# Designing a minibinder against a group 1 truncated hemoglobin

The target was the group 1 truncated hemoglobin of Bailinhaonella thermotolerans.

Target sequence: MDLSVYERLGGSYTLARVIPHFYVRLLTDSALAGRLRGVDVGRLACRQLEFLGALMGGPPMGRDVDLAGAHRRLGITDGDFDRAVAHLAESLRAHGATAEEAEVVVECVGLFRDQIVSAPVDTA

Starting binder: SEAVNKILALVKFLINPLSKLNPKLGEKFKEIIDEGVDGADPDDIIKEILSVDPGTDNPQIRGLVEDLKEHGVTFAEALKKKREEAAQ

Backbone model:
């Protein structure tokens, strides 16, 4: 069986649950909530559904994603990024992902760290 | 506060897929959330949210209702806090 993680978890209906769960965790985390100031989370959720779906083996996005532009003004540090992907892993696990599947997804998101982090602490 | 409006947006985002699978349940959650936005007591909103019966064994519908209950309660709690702050 060559089901993607996307298909195994239930496709778009499961991701539609994962994404709000993820953002509510970010919004209720006092260390991260300020990074979302001025963000239209409803629009971001729609974009994230498409992006994460493609990363998980679902339908490809029909156009390029400007991750750097989408995150430029948020001031995301490496520490913020690590904390946020831990929330994503927890949201995936809460919606049926195994620990291994959640790790694979977080690793794939991690490939985009440099496009998302605005001021990495260790870049001297 | 911003947090209330952002949680509201996420709750509304989640109502959409529920409405596609079961329009009556989607409308029920929308009505409850709208009552909260319109000034209903957040404690009453929490009771209404938690009382929603999915009425089916369909796991996709039950999962969406479960998440809407969780995030709807978070919305109502944030609304309560915002209104308490405004009253000080």

All structures and binding outcomes described here were computed, not measured.

## The contact faces of helices 1 and 4

If tested, the variant K6->E/A9->T/K20->Y should come out far behind the starting design, the first incumbent. No reliable pose emerged. Binder K6 had packed against target L27, L36 and V41 and hydrogen-bonded to the backbone of L36 and V39, whereas A9 and K20 only grazed the target. Glutamate may have suited those backbone groups poorly.

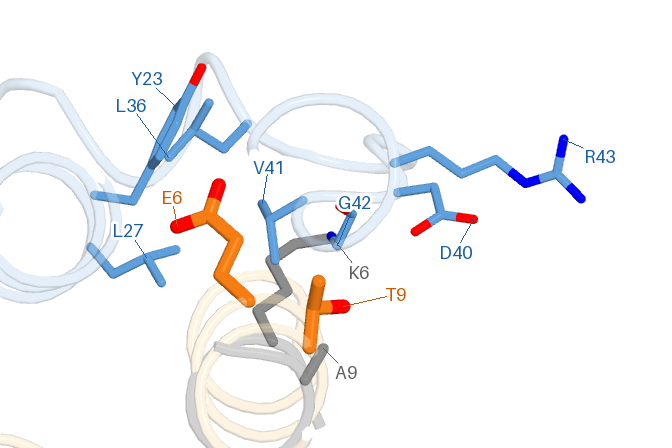
K6->E and A9->T overlaid on the earlier pose near target L27, L36 and V41, with old side chains gray, new ones orange and target residues blue. In every panel, a dashed line is a polar contact in that particular model; a bond that most other predictions lack is treated as absent in the text.

Computationally, the binder carrying G63->E/L64->D/D67->N bound far less favorably than the incumbent. Its placement was uncertain. All three original residues had engaged target R17: G63 by a backbone hydrogen bond, L64 by packing and D67 by a salt bridge. The added acids apparently could not replace this arrangement.

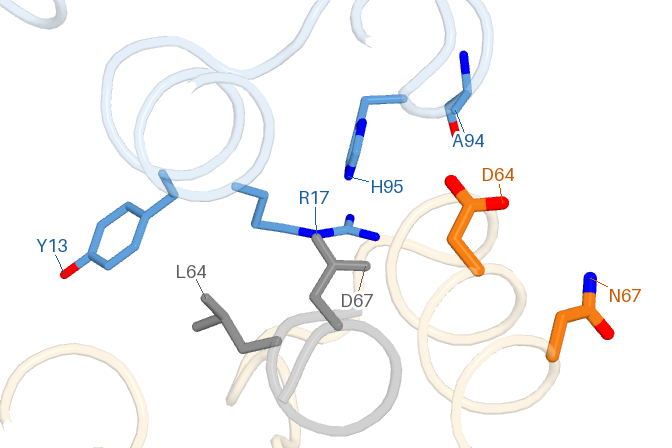
L64->D and D67->N superimposed on the earlier pose beside target R17 and H95.

After P17->Y/Q60->A/H71->A, the interface was plausibly less stable. The new tyrosine kept proline's contact with target Y13 and reached A16, but the alanines gave up the packing of binder Q60 on target Y13 and of binder H71 on target H21 and V24. Those losses may have outweighed the gain.

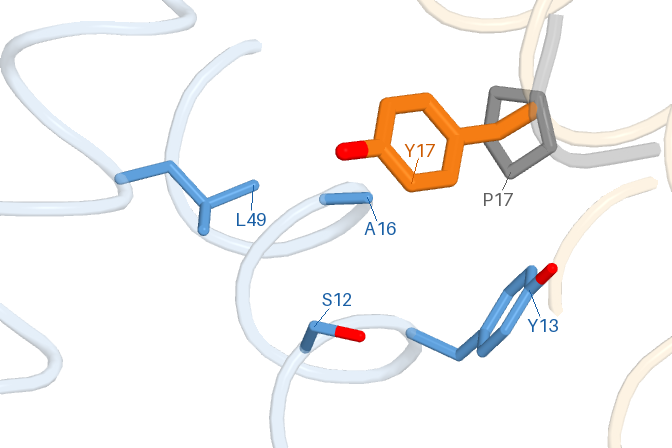
P17->Y beside target Y13 and A16.

## The edges of the site

E2->D/K20->E/Q60->K should come out ahead in a test, and it became the incumbent. The contacts did not explain why. The shorter D2 let go of target R37 and G38, and binder K6 lost its bond to target V39. Binder E20 still only brushed target Y13, on which K60 packed as glutamine had.

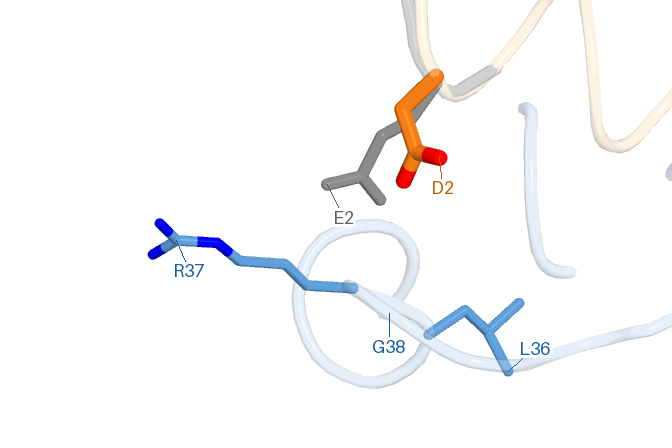
E2->D near target L36, R37 and G38.

The variant L14->A/E70->M was computed to bind much less favorably than the incumbent. Although M70 packed on target H21, A14 touched target P20 without leucine's contact with R17, and binder F13 lost target A16. Removing hydrophobic bulk from the middle of helix 1 probably loosened the fit.

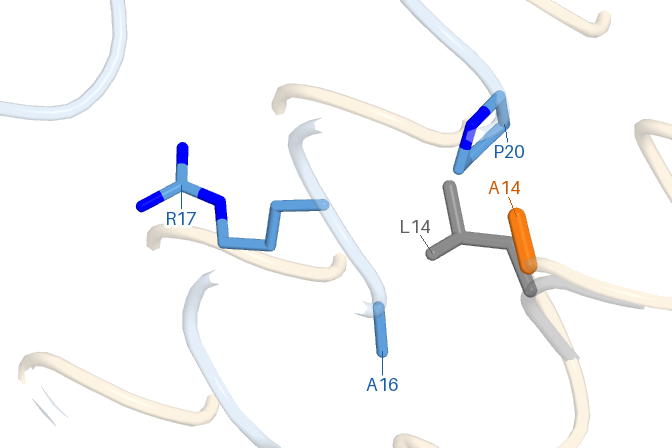
L14->A facing target A16, R17 and P20.

The interface after K60->I/E70->D was plausibly far less stable, and no dependable pose was found. Binder K60 had lain against target Y13, while E70 scarcely met target H21. A short, branched isoleucine may have been unable to follow lysine's path along the ring.

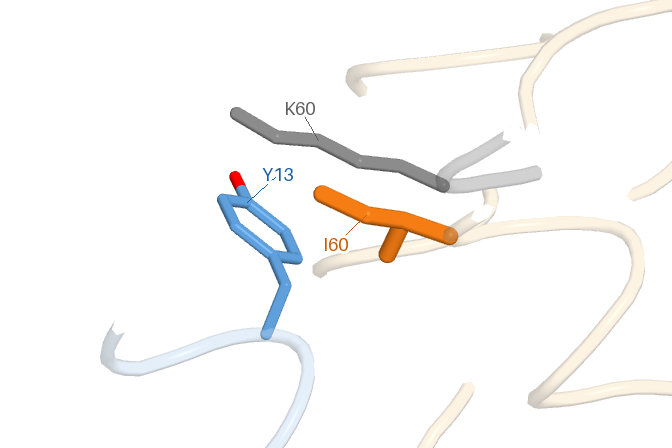
K60->I overlaid on the earlier pose next to target Y13.

## Hydrophobic packing along helix 1

If tested, A9->S/F13->I/K60->W should fall far behind the incumbent. The complex could not be modelled with confidence. Binder A9 had been marginal, but F13 had nestled among target A16, P20, A45 and C46. Either the smaller isoleucine there or the bulky tryptophan beside target Y13 could have been responsible.

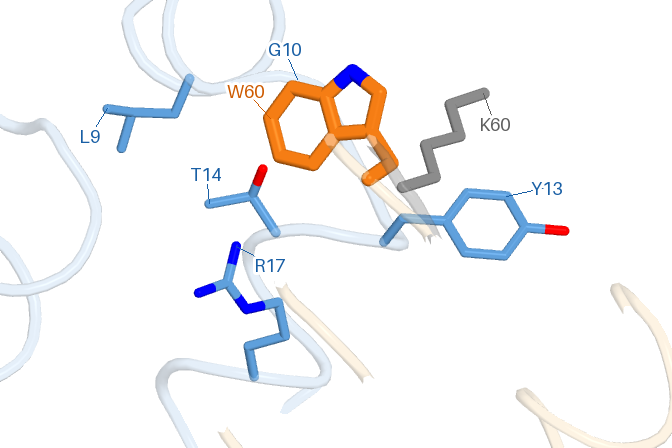
K60->W placed on the earlier pose near target Y13, T14 and R17.

Computationally, A3->L/E48->K/N58->D bound more favorably than the incumbent and replaced it. Leucine reached target L27, which alanine had not, and binder K6 regained its bond to the target V39 backbone. The added hydrophobic contact was the likeliest cause, although positions 48 and 58, neither in steady contact with the target, could have acted indirectly.

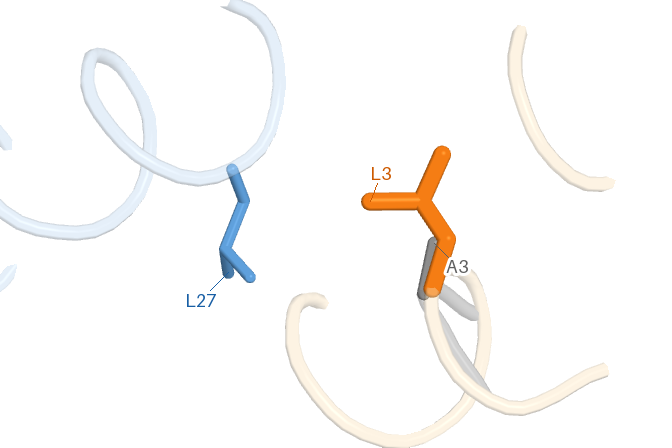
A3->L alongside target L27.

I7->V/F13->M/G63->A left a plausibly less stable interface. Binder position 7 remained peripheral, but methionine kept target P20 and A45 while losing A16 and C46, suggesting that a flexible chain filled this patch less well than a ring. A63 lacked glycine's bond to target R17, and binder D67 lost its bond to target H95.

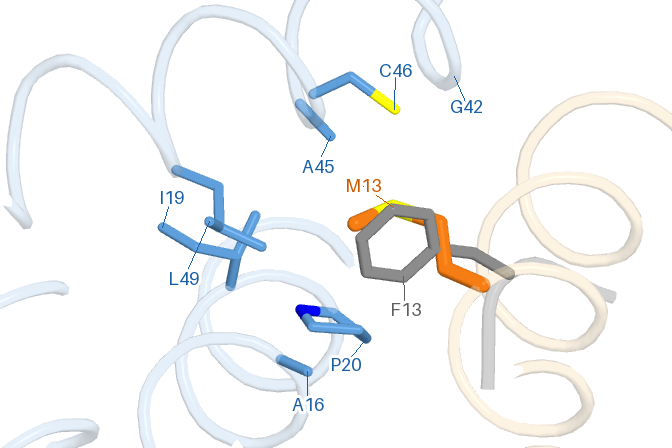
F13->M among target A16, P20, A45 and C46.

A test of F13->L/L14->Y should place it far behind the incumbent. Y14 preserved packing on target R17 and P20 and added hydrogen bonds to the backbone of R17 and H21. Of phenylalanine's partners, however, L13 retained only target P20, and the new bonds apparently did not compensate.

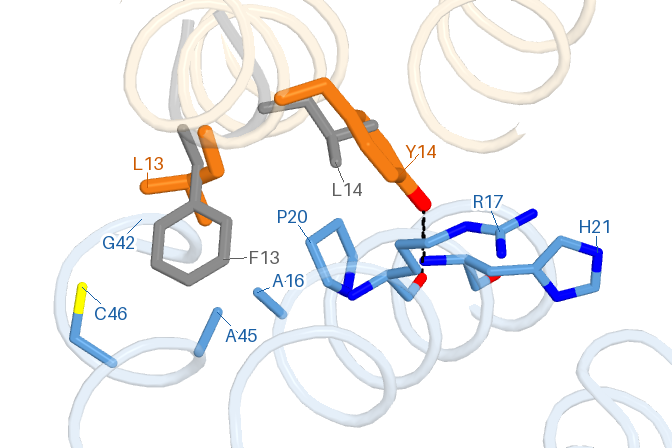
F13->L and L14->Y near target R17, P20, H21 and A45.

## Polar contacts and their neighbors

The binder carrying K60->W/D67->E was predicted to bind far less favorably than the incumbent. It had no convincing pose. In the incumbent, K60 packed on target Y13 and made a backbone hydrogen bond with it, while D67 linked target R17 and H95. Glutamate preserved the charge, so suspicion fell on tryptophan, although neither substitution was isolated.

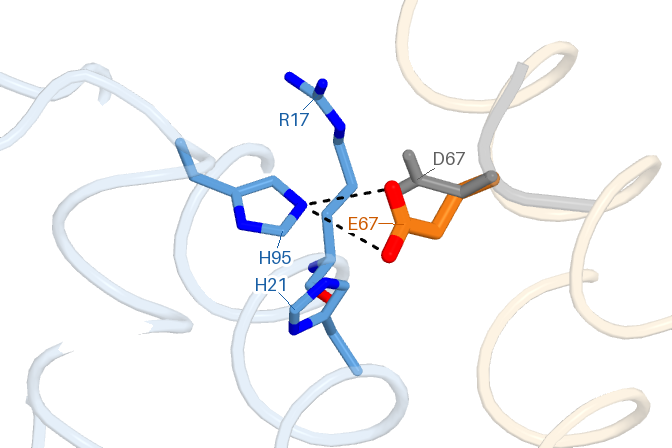
D67->E beside target R17, H21 and H95.

With K6->Q/H71->L the interface was plausibly more stable, and this variant became the incumbent. Glutamine kept lysine's packing and its bonds to the target L36 and V39 backbone, so these required no positive charge. L71 only skimmed target P20 and V24, and binder K60 lost its bond to target Y13. However, binder D2 bonded to target G38, F13 reached target I19, and P17 packed on target Y13, suggesting that helix 1 had settled more closely.

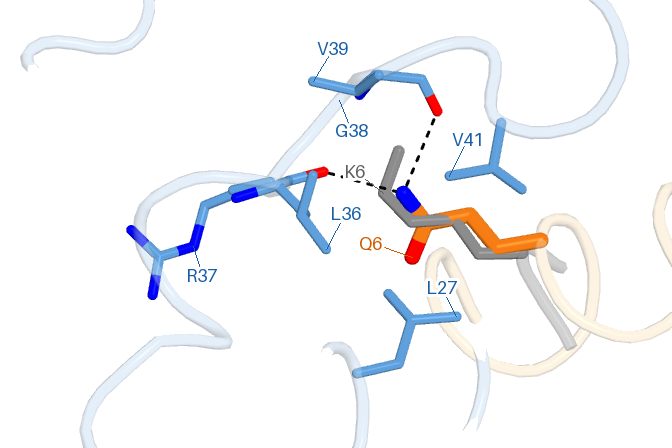
Target L27, L36, V39 and V41 around K6->Q.

If tested, G63->Y/E66->W/D67->E should trail the incumbent. E67 maintained the salt bridge to target R17 and the bond to H95, while W66 made no lasting contact. Y63 packed on target R17 but lacked glycine's backbone hydrogen bond, a possible source of the decline.

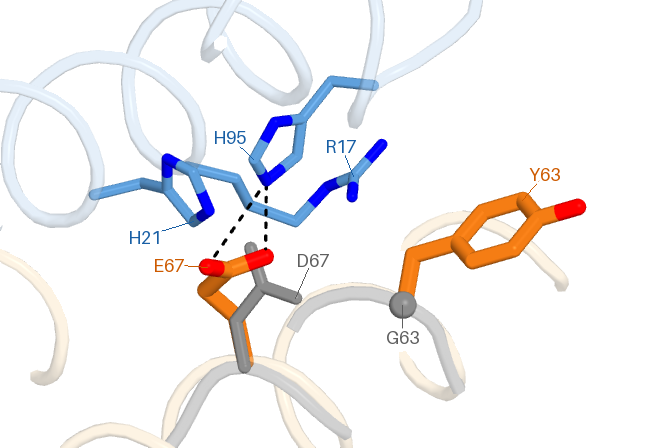
D67->E and G63->Y near target R17 and H95.

Computationally, G63->D/L64->E bound far less favorably than the incumbent. Neither acid formed a salt bridge with target R17: D63 lost steady contact, and E64 merely packed there. Binder L10 and L71 gained packing on target V24, but P17 and E20 disengaged from target Y13 and F13 from target I19. Close fit seemed to matter more here than complementary charge.

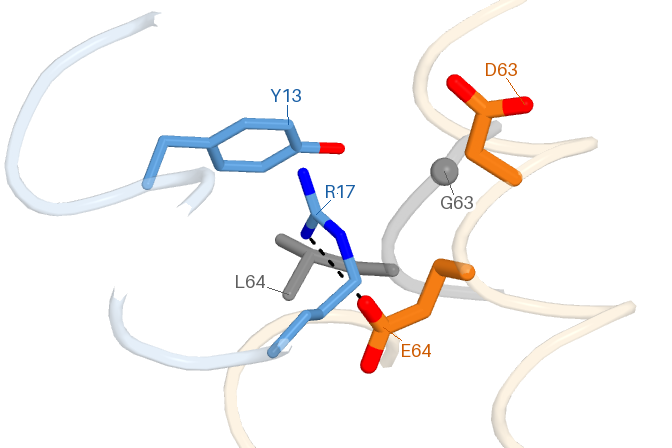
L64->E and G63->D next to target Y13 and R17.

## Around target G38, P20 and Y13

The interface after D2->G/E20->K/L71->H was plausibly less stable. Histidine restored packing on target H21 and V24, but the hydrogen bonds from binder D2 to target G38 and from binder E20 to target Y13 disappeared, as did the contact of binder F13 with target I19. These outlying bonds may have helped seat helix 1.

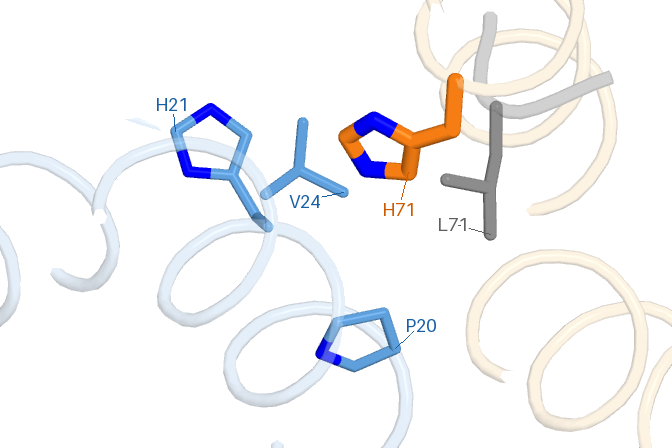
L71->H facing target P20, H21 and V24.

In a test, F13->M/L14->Y/G63->Q should finish far behind the incumbent. No trustworthy pose was obtained. The substitutions simultaneously disturbed the ring in the target's hydrophobic patch, the leucine against target R17 and P20, and the glycine bonded to R17, so their effects could not be separated.

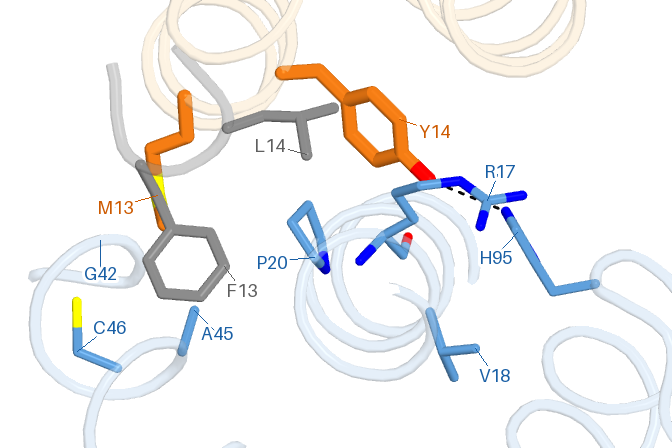
F13->M and L14->Y near target R17, P20, A45 and C46.

D2->R/L21->P/L64->F was computed to bind less favorably than the incumbent. F64 added target Y13 to its packing on R17, but binder P21 and P17 both lost that tyrosine, and R2 only grazed target G38. Proline, which lacks a backbone amide hydrogen, may have distorted helix 1.

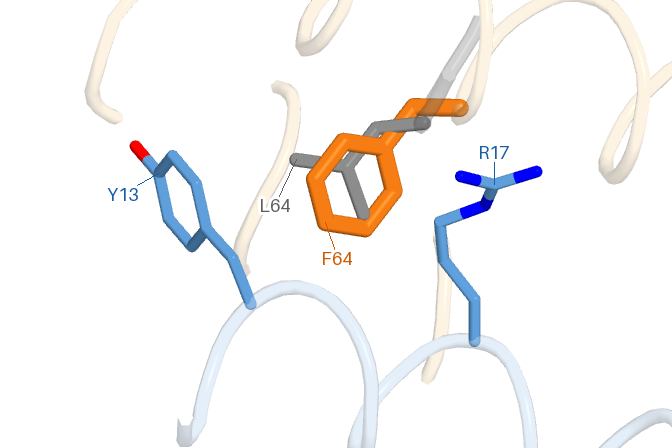
L64->F beside target Y13 and R17.

## What the target wants from a binder

The best design combined E2->D/A3->L/K6->Q/K20->E/E48->K/N58->D/Q60->K/H71->L. It had a confidently modelled interface and was predicted to bind far better than the start.

Final binder: SDLVNQILALVKFLINPLSELNPKLGEKFKEIIDEGVDGADPDDIIKKILSVDPGTDDPKIRGLVEDLKELGVTFAEALKKKREEAAQ

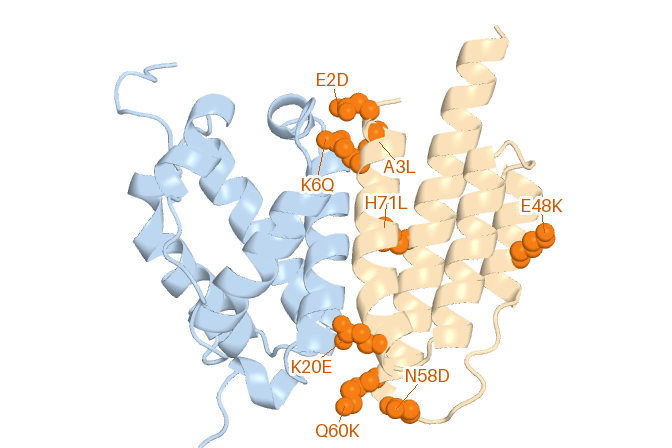
The final complex, with the target pale blue, the binder pale orange and side chains that differ from the start as orange spheres.

Because substitutions always came in groups, preferences at single positions remained inferences. The predictions favored a hydrophobic center on binder helix 1: phenylalanine at 13 against target A16, I19, P20, A45, C46 and L49, flanked by leucines at 10 and 14. Nearer the N terminus, they favored leucine at 3 on target L27, with glutamine at 6 and aspartate at 2 bonding to the target backbone around L36 to V39.

Target Y13 was best served by binder P17, E20, L21 and a slender polar side chain such as lysine at 60. Target R17 favored binder glycine at 63, leucine at 64 and an acid at 67 that also reached target H95.

The predictions argued against replacing binder F13 or L14, adding any side chain at 63, placing extra acids at 63 and 64, putting branched or bulky residues at 60, or introducing proline at 21. New peripheral contacts did not make up for disturbing these positions.